# Substitutions in a nanobody against a DUF6930 domain-containing protein

Target, from Pseudomonadota (possibly one domain of the protein): MPIEPSDYAHNEAWLLFQLNEAPVMTEADGDFNAMAIMEVATGMIFGMELVQVSMSGLPEFLSRKLLADAEGQSGSRPQKLFIATEYHADDLVKVAEAMGIEVERVPAKDLSGITQEAREGFAAHVSGGRIQ

Starting nanobody: QVQLVESGGGLVQPRGSLRLSCAASGFTFKSAIMSWYRQAPGKEREMVSTIFPNGGFKNYSDSVKGRFTISRDNAKNTVYLHMNSLKPEDTAVYYCNAFQSLSEPWGQGTQVTVSS

The predicted pose of the binder on its target:
Amino acid sequence: MPIEPSDYAHNEAWLLFQLNEAPVMTEADGDFNAMAIMEVATGMIFGMELVQVSMSGLPEFLSRKLLADAEGQSGSRPQKLFIATEYHADDLVKVAEAMGIEVERVPAKDLSGITQEAREGFAAHVSGGRIQ
Amino acid sequence: QVQLVESGGGLVQPRGSLRLSCAASGFTFKSAIMSWYRQAPGKEREMVSTIFPNGGFKNYSDSVKGRFTISRDNAKNTVYLHMNSLKPEDTAVYYCNAFQSLSEPWGQGTQVTVSS
């Protein structure tokens, strides 16, 4: 069942998702995925990290940074964090649970609607050619 | 609350140069994707350049690539647009914006006029 913003209060739930469809290509540093934390109720992006595509998901140090930055931006922790079942995020799950956040895995299709505007906005930011 | 204040515009001759600045507050600047947009009279606002927080990766529209350079100073919460080889078609109001907000908190912008 799709995740709907209207079902949640502010800072009740966040979600972790990938902003990019195609890898973010660079001239010298390899290719990256952009991983983001969004507040479900408002669609605000509270945090983002670039992760090399060669890594297996989000490593612990980036997971700690991403969650800490999102807490600093929002001013609090959520009760729940949604993550697609298909996305490898074991280290992020461990860090979130240590922070007292309940992690719920949902099918990626249930996140596609709520994340569409952010993903389209991100694509517009990278359009126009190679990242230098 | 998010505030974005653009400055540094002016009247310049063709092939001239300008540096635009955008002072930002009300959000975690060092983690933000920052962009410059421009709007000429009677036209829609268009993306000019984007700079990412991690490593400072940069993107440019085809119309400005090779002539404009985006940069940021996280200590000053400021993003810059260095504009070289200016052309009359670069005449526009220039705005900065942050991706991390889905709202569009547009400032007053800064006017760049390239005389023919």
């Amino acid at each position: 069942m799709p995740i709907e913003p209207s079902d949640y209060a502010h800072n009740e739930a966040w979600l972790l998702f990938q902003l990019n469809e195609a890898p973010v290509m660079t001239e010298a540093d390899g290719d990256f995925n952009a991983m983001a934390i969004m507040e479900v109720a408002t669609g605000m992006i509270f945090g983002m990290e670039l992760v090399q595509v060669s890594m297996s998901g989000l490593p612990e140090f980036l997971s700690r940074k991403l969650l800490a930055d999102a807490e600093g931006q929002s001013g609090s922790r959520p009760q729940k964090l949604f993550i697609a079942t298909e996305y490898h995020a074991d280290d992020l799950v461990k860090v979130a649970e240590a922070m007292g956040i309940e992690v719920e895995r949902v099918p990626a299709k249930d996140l596609s609607g709520i994340t569409q505007e952010a993903r389209e906005g991100f694509a517009a930011h990278v359009s126009g050619g190679r990242i230098q | 609350q998010v505030q974005l204040v653009e400055s540094g515009g002016g009247l310049v001759q063709p092939r001239g140069s300008l540096r635009l600045s955008c002072a930002a507050s009300g959000f975690t600047f060092k983690s933000a994707i920052m962009s410059w947009y421009r709007q000429a009279p009677g036209k829609e606002r268009e993306m000019v350049s984007t700079i990412f927080p991690n490593g400072g990766f940069k993107n440019y529209s085809d119309s400005v690539k090779g002539r404009f350079t985006i940069s940021r100073d996280n200590a000053k919460n400021t993003v810059y647009l260095h504009m070289n080889s200016l052309k009359p078609e670069d005449t526009a109001v220039y705005y900065c914006n942050a991706f991390q907000s889905l709202s569009e908190p547009w400032g007053q912008g800064t006017q760049v006029t390239v005389s023919s």

The site spans the target's strand around M48, its helices around Q73 and F122, and nearby loops. Numbering is sequential along each chain, not by an antibody scheme, and residues belong to the binder unless marked as the target's.

Nothing here is measured: all structures and binding outcomes are computed. Each variant is built on and compared with the baseline, the best design so far.

## 1. F52A+P53E

Problem: In CDR2, F52 rests on target F122 and V126, and P53 on target M48. Is F52A+P53E predicted to bind less well than the baseline?

Solution: Yes, weaker binding is predicted, and the binder cannot be placed reliably. Losing an aromatic ring or putting charge beside methionine could be responsible.

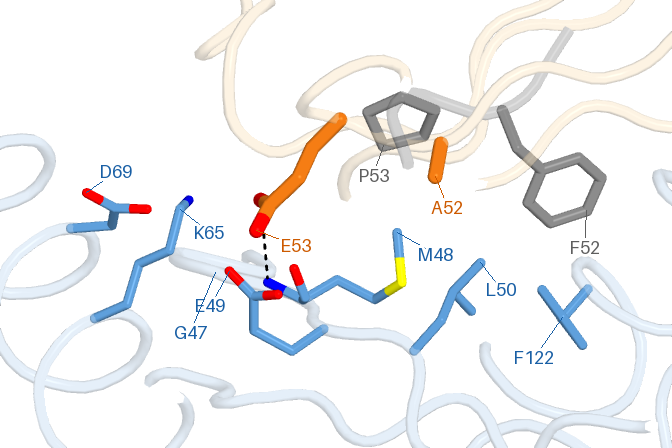
F52A+P53E near target M48 and F122, with old side chains gray, new ones orange and target residues blue. Dashes in these pictures mark polar contacts in a single prediction; the text follows the consensus of the predictions, so the two can differ.

## 2. F52Y+L102I

Problem: F52 touches target F122 and V126, while L102 in CDR3 has no steady partner. How does F52Y+L102I affect recognition?

Solution: Predicted recognition suffers, and the geometry is uncertain. A hydroxyl may suit these nonpolar neighbours poorly, though neither substitution is isolated.

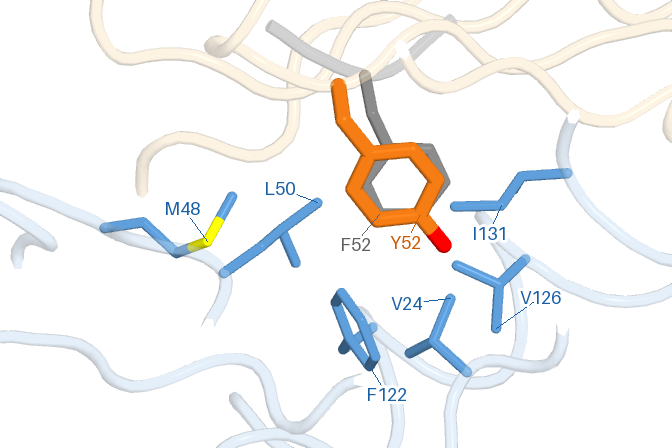
F52Y near target F122 and V126.

## 3. F52W+F99E

Problem: F52 meets target F122 and V126; F99 in CDR3 meets target L19, G121, F122 and H125. Would F52W+F99E hurt the binder's grip?

Solution: Yes, it is predicted to weaken binding, and no dependable complex emerges. Tryptophan may be too large, or glutamate costly to bury.

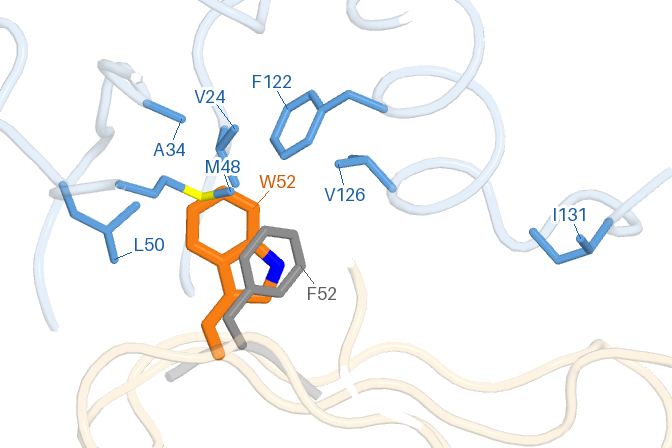
F52W near target M48, F122 and V126.

## 4. I33L

Problem: I33 in CDR1 lies against target M48 and F122. Would one expect I33L to bind less well than the baseline?

Solution: No, one would expect far better binding, and this becomes the baseline. L33 keeps both partners and adds target H125. Elsewhere Y37, F57 and L102 gain target H125, Q132 and E117 respectively, while Q100 loses its packing against target I45. Moving the side chain's branch point outward probably lets the whole interface settle better.

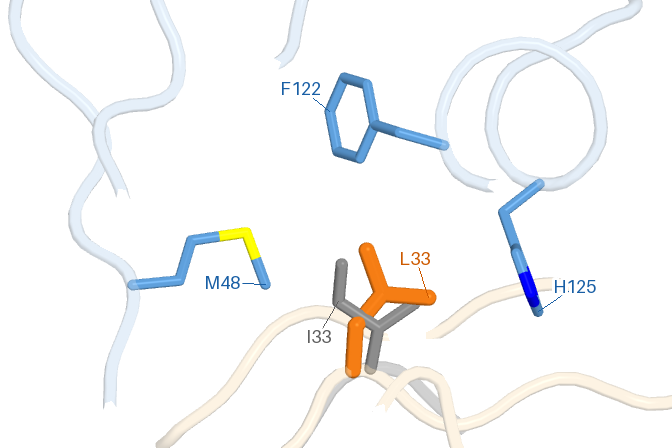
I33L with target M48, F122 and H125.

## 5. S31I

Problem: S31 in CDR1 only grazes target D69. What does S31I do to recognition?

Solution: Modelled recognition looks essentially the same, so the baseline stays. I31 leans on target D69 and Q73, and M47 reaches target S127, but N59 loses a hydrogen bond to the target's H125 backbone. These changes may cancel.

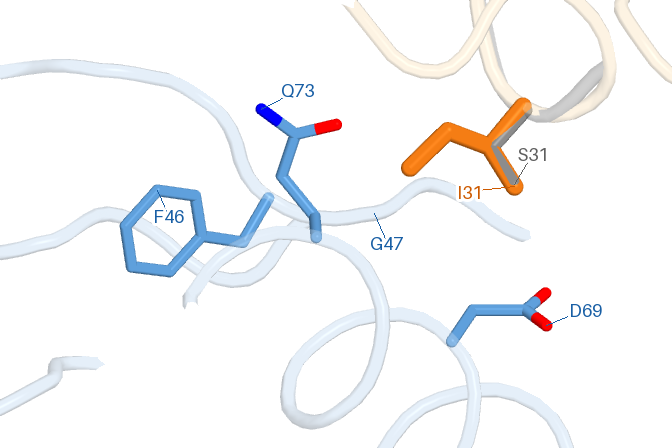
S31I beside target D69 and Q73.

## 6. S35T+F99M

Problem: S35 hydrogen-bonds to target H125, while F99 nestles among target L19, A118, G121, F122 and H125. Would S35T+F99M loosen the grip?

Solution: Yes, computed binding is far weaker, with no trustworthy placement. An added methyl might crowd the histidine, or methionine might replace a flat ring poorly.

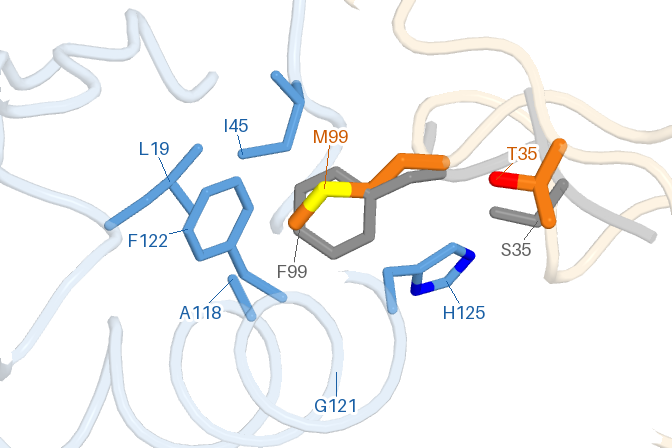
S35T+F99M near target L19, F122 and H125.

## 7. F52Q+L102V

Problem: F52 now contacts target L50, F122, V126 and I131, and L102 contacts target G43 and E117. Is poorer binding expected from F52Q+L102V?

Solution: Yes, far poorer binding is expected, and the arrangement is unresolved. A polar amide in a hydrophobic pocket is a plausible cause, though this pair alone cannot show it.

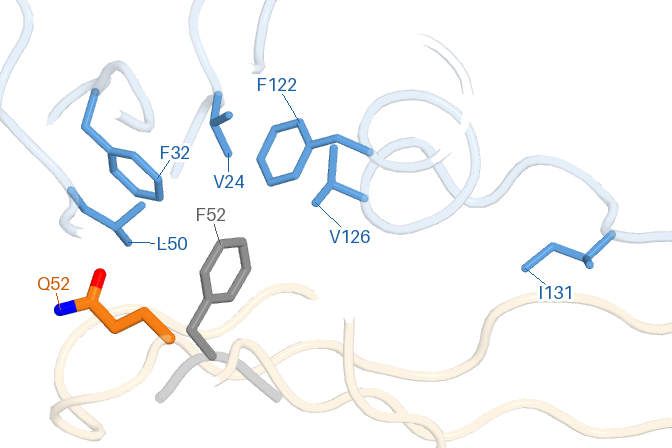
F52Q among target L50, F122, V126 and I131.

## 8. T50Q+F99W

Problem: T50 in CDR2 touches target H125 and hydrogen-bonds to its backbone; F99 sits between target L19 and the F122 helix. How does recognition respond to T50Q+F99W?

Solution: It is predicted to suffer. Q50 keeps the bond but not the packing, and W99 trades target A118 for I45. E104 gains a bond to target H125, but T28 loses its backbone bond to target Q73, and L33 and F57 lose target M48 and D29 respectively. The extra bulk may shift the binder.

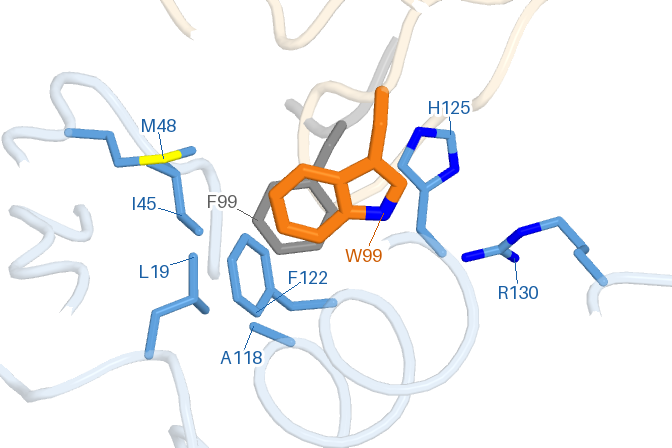
F99W near target L19, I45 and F122.

## 9. L102V

Problem: L102 rests against target G43 and E117. Would L102V hurt the grip?

Solution: No, predicted binding holds steady, and the baseline is kept. V102 retains only target E117, so the glycine contact seems dispensable. This points to F52Q as the damaging substitution in variant 7.

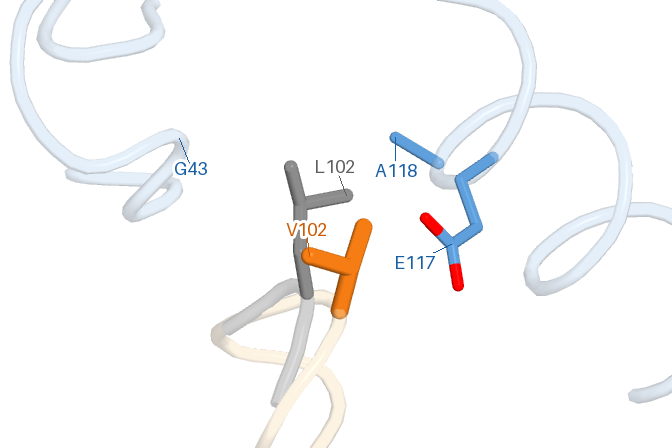
L102V beside target G43 and E117.

## 10. T50L+Q100Y

Problem: T50 bonds to the target's H125 backbone; Q100 in CDR3 touches target M44 and pairs backbones with target I45. Would one expect T50L+Q100Y to bind less well?

Solution: Yes, much weaker binding is predicted. Y100 preserves those contacts, whereas L50 meets target V126 and forfeits the hydrogen bond. Despite gains elsewhere, L33, Y37 and F52 lose target M48, H125 and V126 respectively. The missing threonine hydroxyl is a possible, unisolated cause.

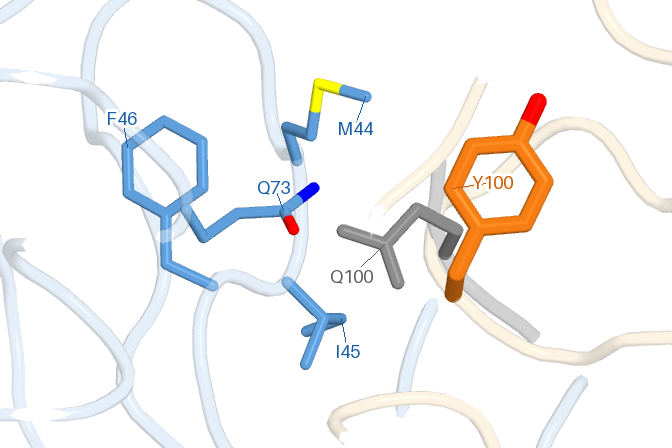
Q100Y near target M44 and I45.

## 11. N54K+N59A

Problem: In CDR2, N54 brushes target K65, while N59 hydrogen-bonds to the backbone of target H125, V126 and S127. What is the effect of N54K+N59A on recognition?

Solution: Modelled recognition suffers. K54 forms salt bridges with target E49 and D69 but approaches the positive target K65, and A59 loses the bonds. Repulsion and lost bonding may together outweigh the new attraction.

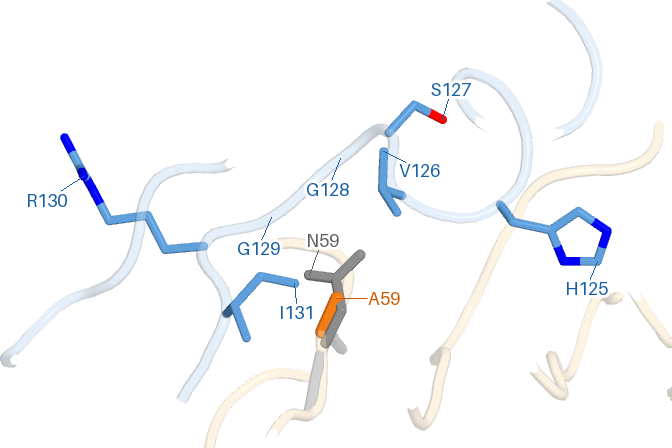
N59A near target H125, V126 and S127.

## 12. S35Q+F99Y

Problem: S35 bonds to target H125, which F99 also touches along with target L19 and F122. Would S35Q+F99Y weaken the hold?

Solution: Yes, predicted binding falls sharply, leaving no credible complex. Both side chains grow, perhaps beyond the room around the histidine.

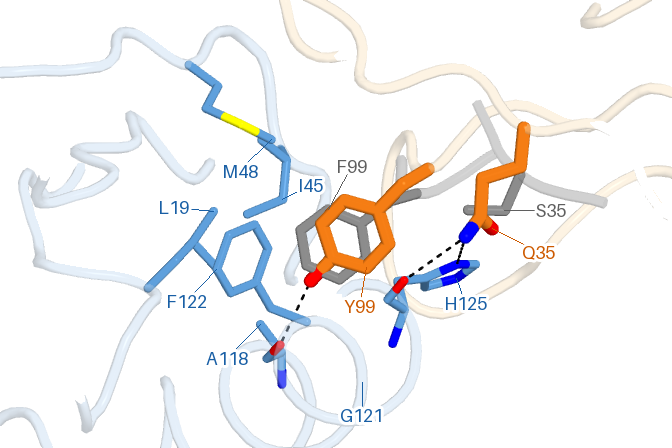
S35Q+F99Y near target L19, F122 and H125.

## 13. N59F+F99T

Problem: N59 bonds to the target backbone from H125 to S127, and F99 covers the adjoining helix. Is N59F+F99T expected to bind less well than the baseline?

Solution: Yes, far weaker binding is predicted. No reliable contacts are available to explain it, but the pair removes both a bonding amide and a well-packed ring.

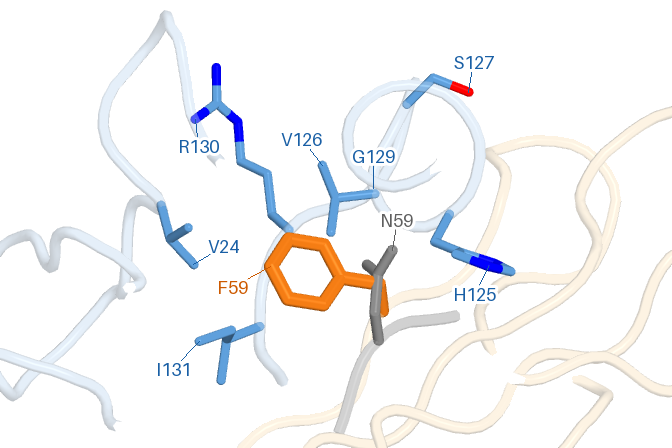
N59F near target V126, S127 and I131.

## 14. S31I+F57Y

Problem: S31 skims target D69; F57 in CDR2 lies against target T26, D29, F32, L50, I131 and Q132. How does S31I+F57Y change recognition?

Solution: Predicted recognition improves, and both substitutions join the baseline. I31 contacts target F46, D69 and Q73. Y57 keeps the ring's partners and adds a hydrogen bond to target D29. Since S31I alone changes little, the new hydroxyl probably supplies the gain, though the two may cooperate.

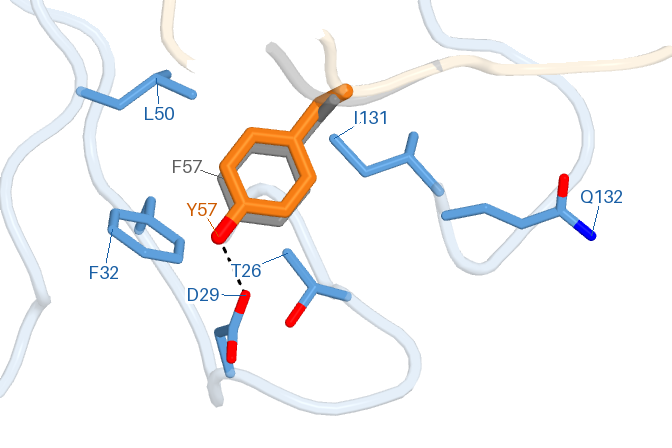
F57Y with target T26, D29 and F32.

## 15. A32Y+K58T

Problem: A32 in CDR1 has no lasting contact, and K58 in CDR2 pairs backbones with target Q132. Would A32Y+K58T hurt the grip?

Solution: No, it improves the computed grip and becomes the baseline. Y32 settles against target I45 and Q73 and hydrogen-bonds to the former's backbone, while T58 preserves the backbone pairing. S101 gains target M44 and F99 loses target I45. The tyrosine's contacts offer a likely explanation, but neither substitution is tested alone.

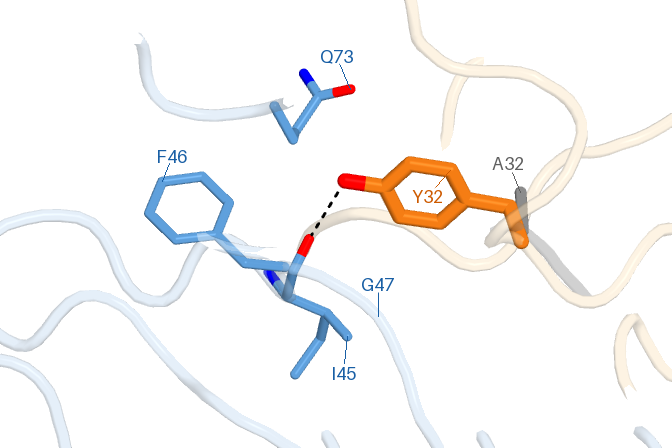
A32Y beside target I45 and Q73.

## 16. I31T+N54S

Problem: I31 touches target G47, D69 and Q73; N54 now hydrogen-bonds to target E49 and the target's M48 backbone. Would one expect I31T+N54S to bind less well?

Solution: Yes, far weaker binding is predicted. T31 retains only target D69, S54 has no stable partner, and S101 loses target M44. The smaller side chains probably fall short of the strand.

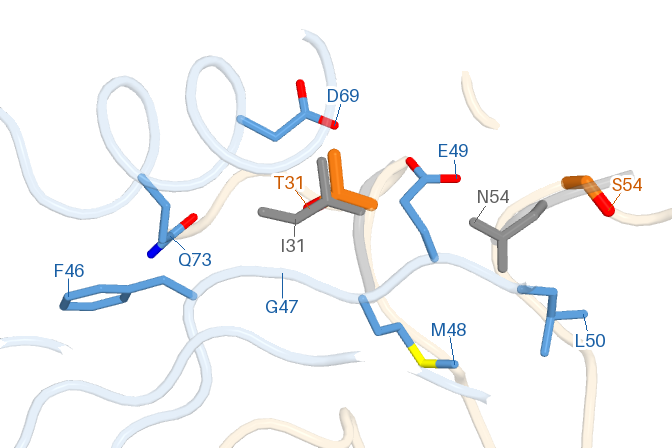
I31T+N54S near target M48, E49, D69 and Q73.

## What this target wants

The best design carries S31I+A32Y+I33L+F57Y+K58T. Its interface is modelled with confidence, and it is predicted to bind far better than the start.

Final sequence: QVQLVESGGGLVQPRGSLRLSCAASGFTFKIYLMSWYRQAPGKEREMVSTIFPNGGYTNYSDSVKGRFTISRDNAKNTVYLHMNSLKPEDTAVYYCNAFQSLSEPWGQGTQVTVSS

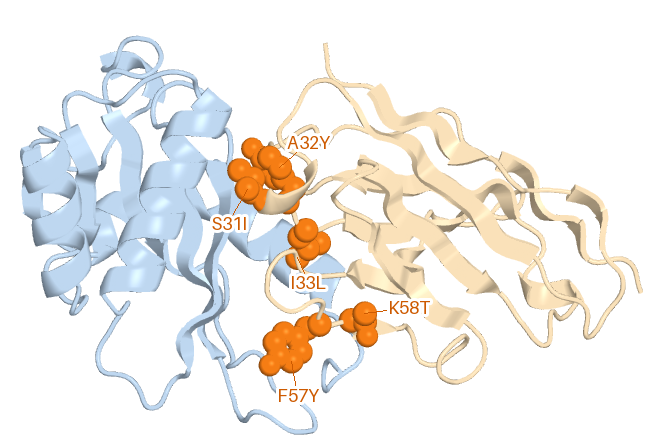
The final complex, with the target pale blue, the binder pale orange and substituted side chains as orange spheres.

The predictions favor a hydrophobic core around target F122: leucine at binder position 33 and phenylalanines at 52 and 99. Around it they favor compact polar side chains, with S35, T50 and N59 bonding at target H125 and N54 reaching the strand. At the edges, tyrosines at 32 and 57 combine packing with hydrogen bonds, isoleucine fits at 31, and 102 accepts leucine or valine.

They disfavor replacing F52 or F99, enlarging S35 or T50, and removing the amides of N54 or N59, although each of these warnings rests on paired substitutions.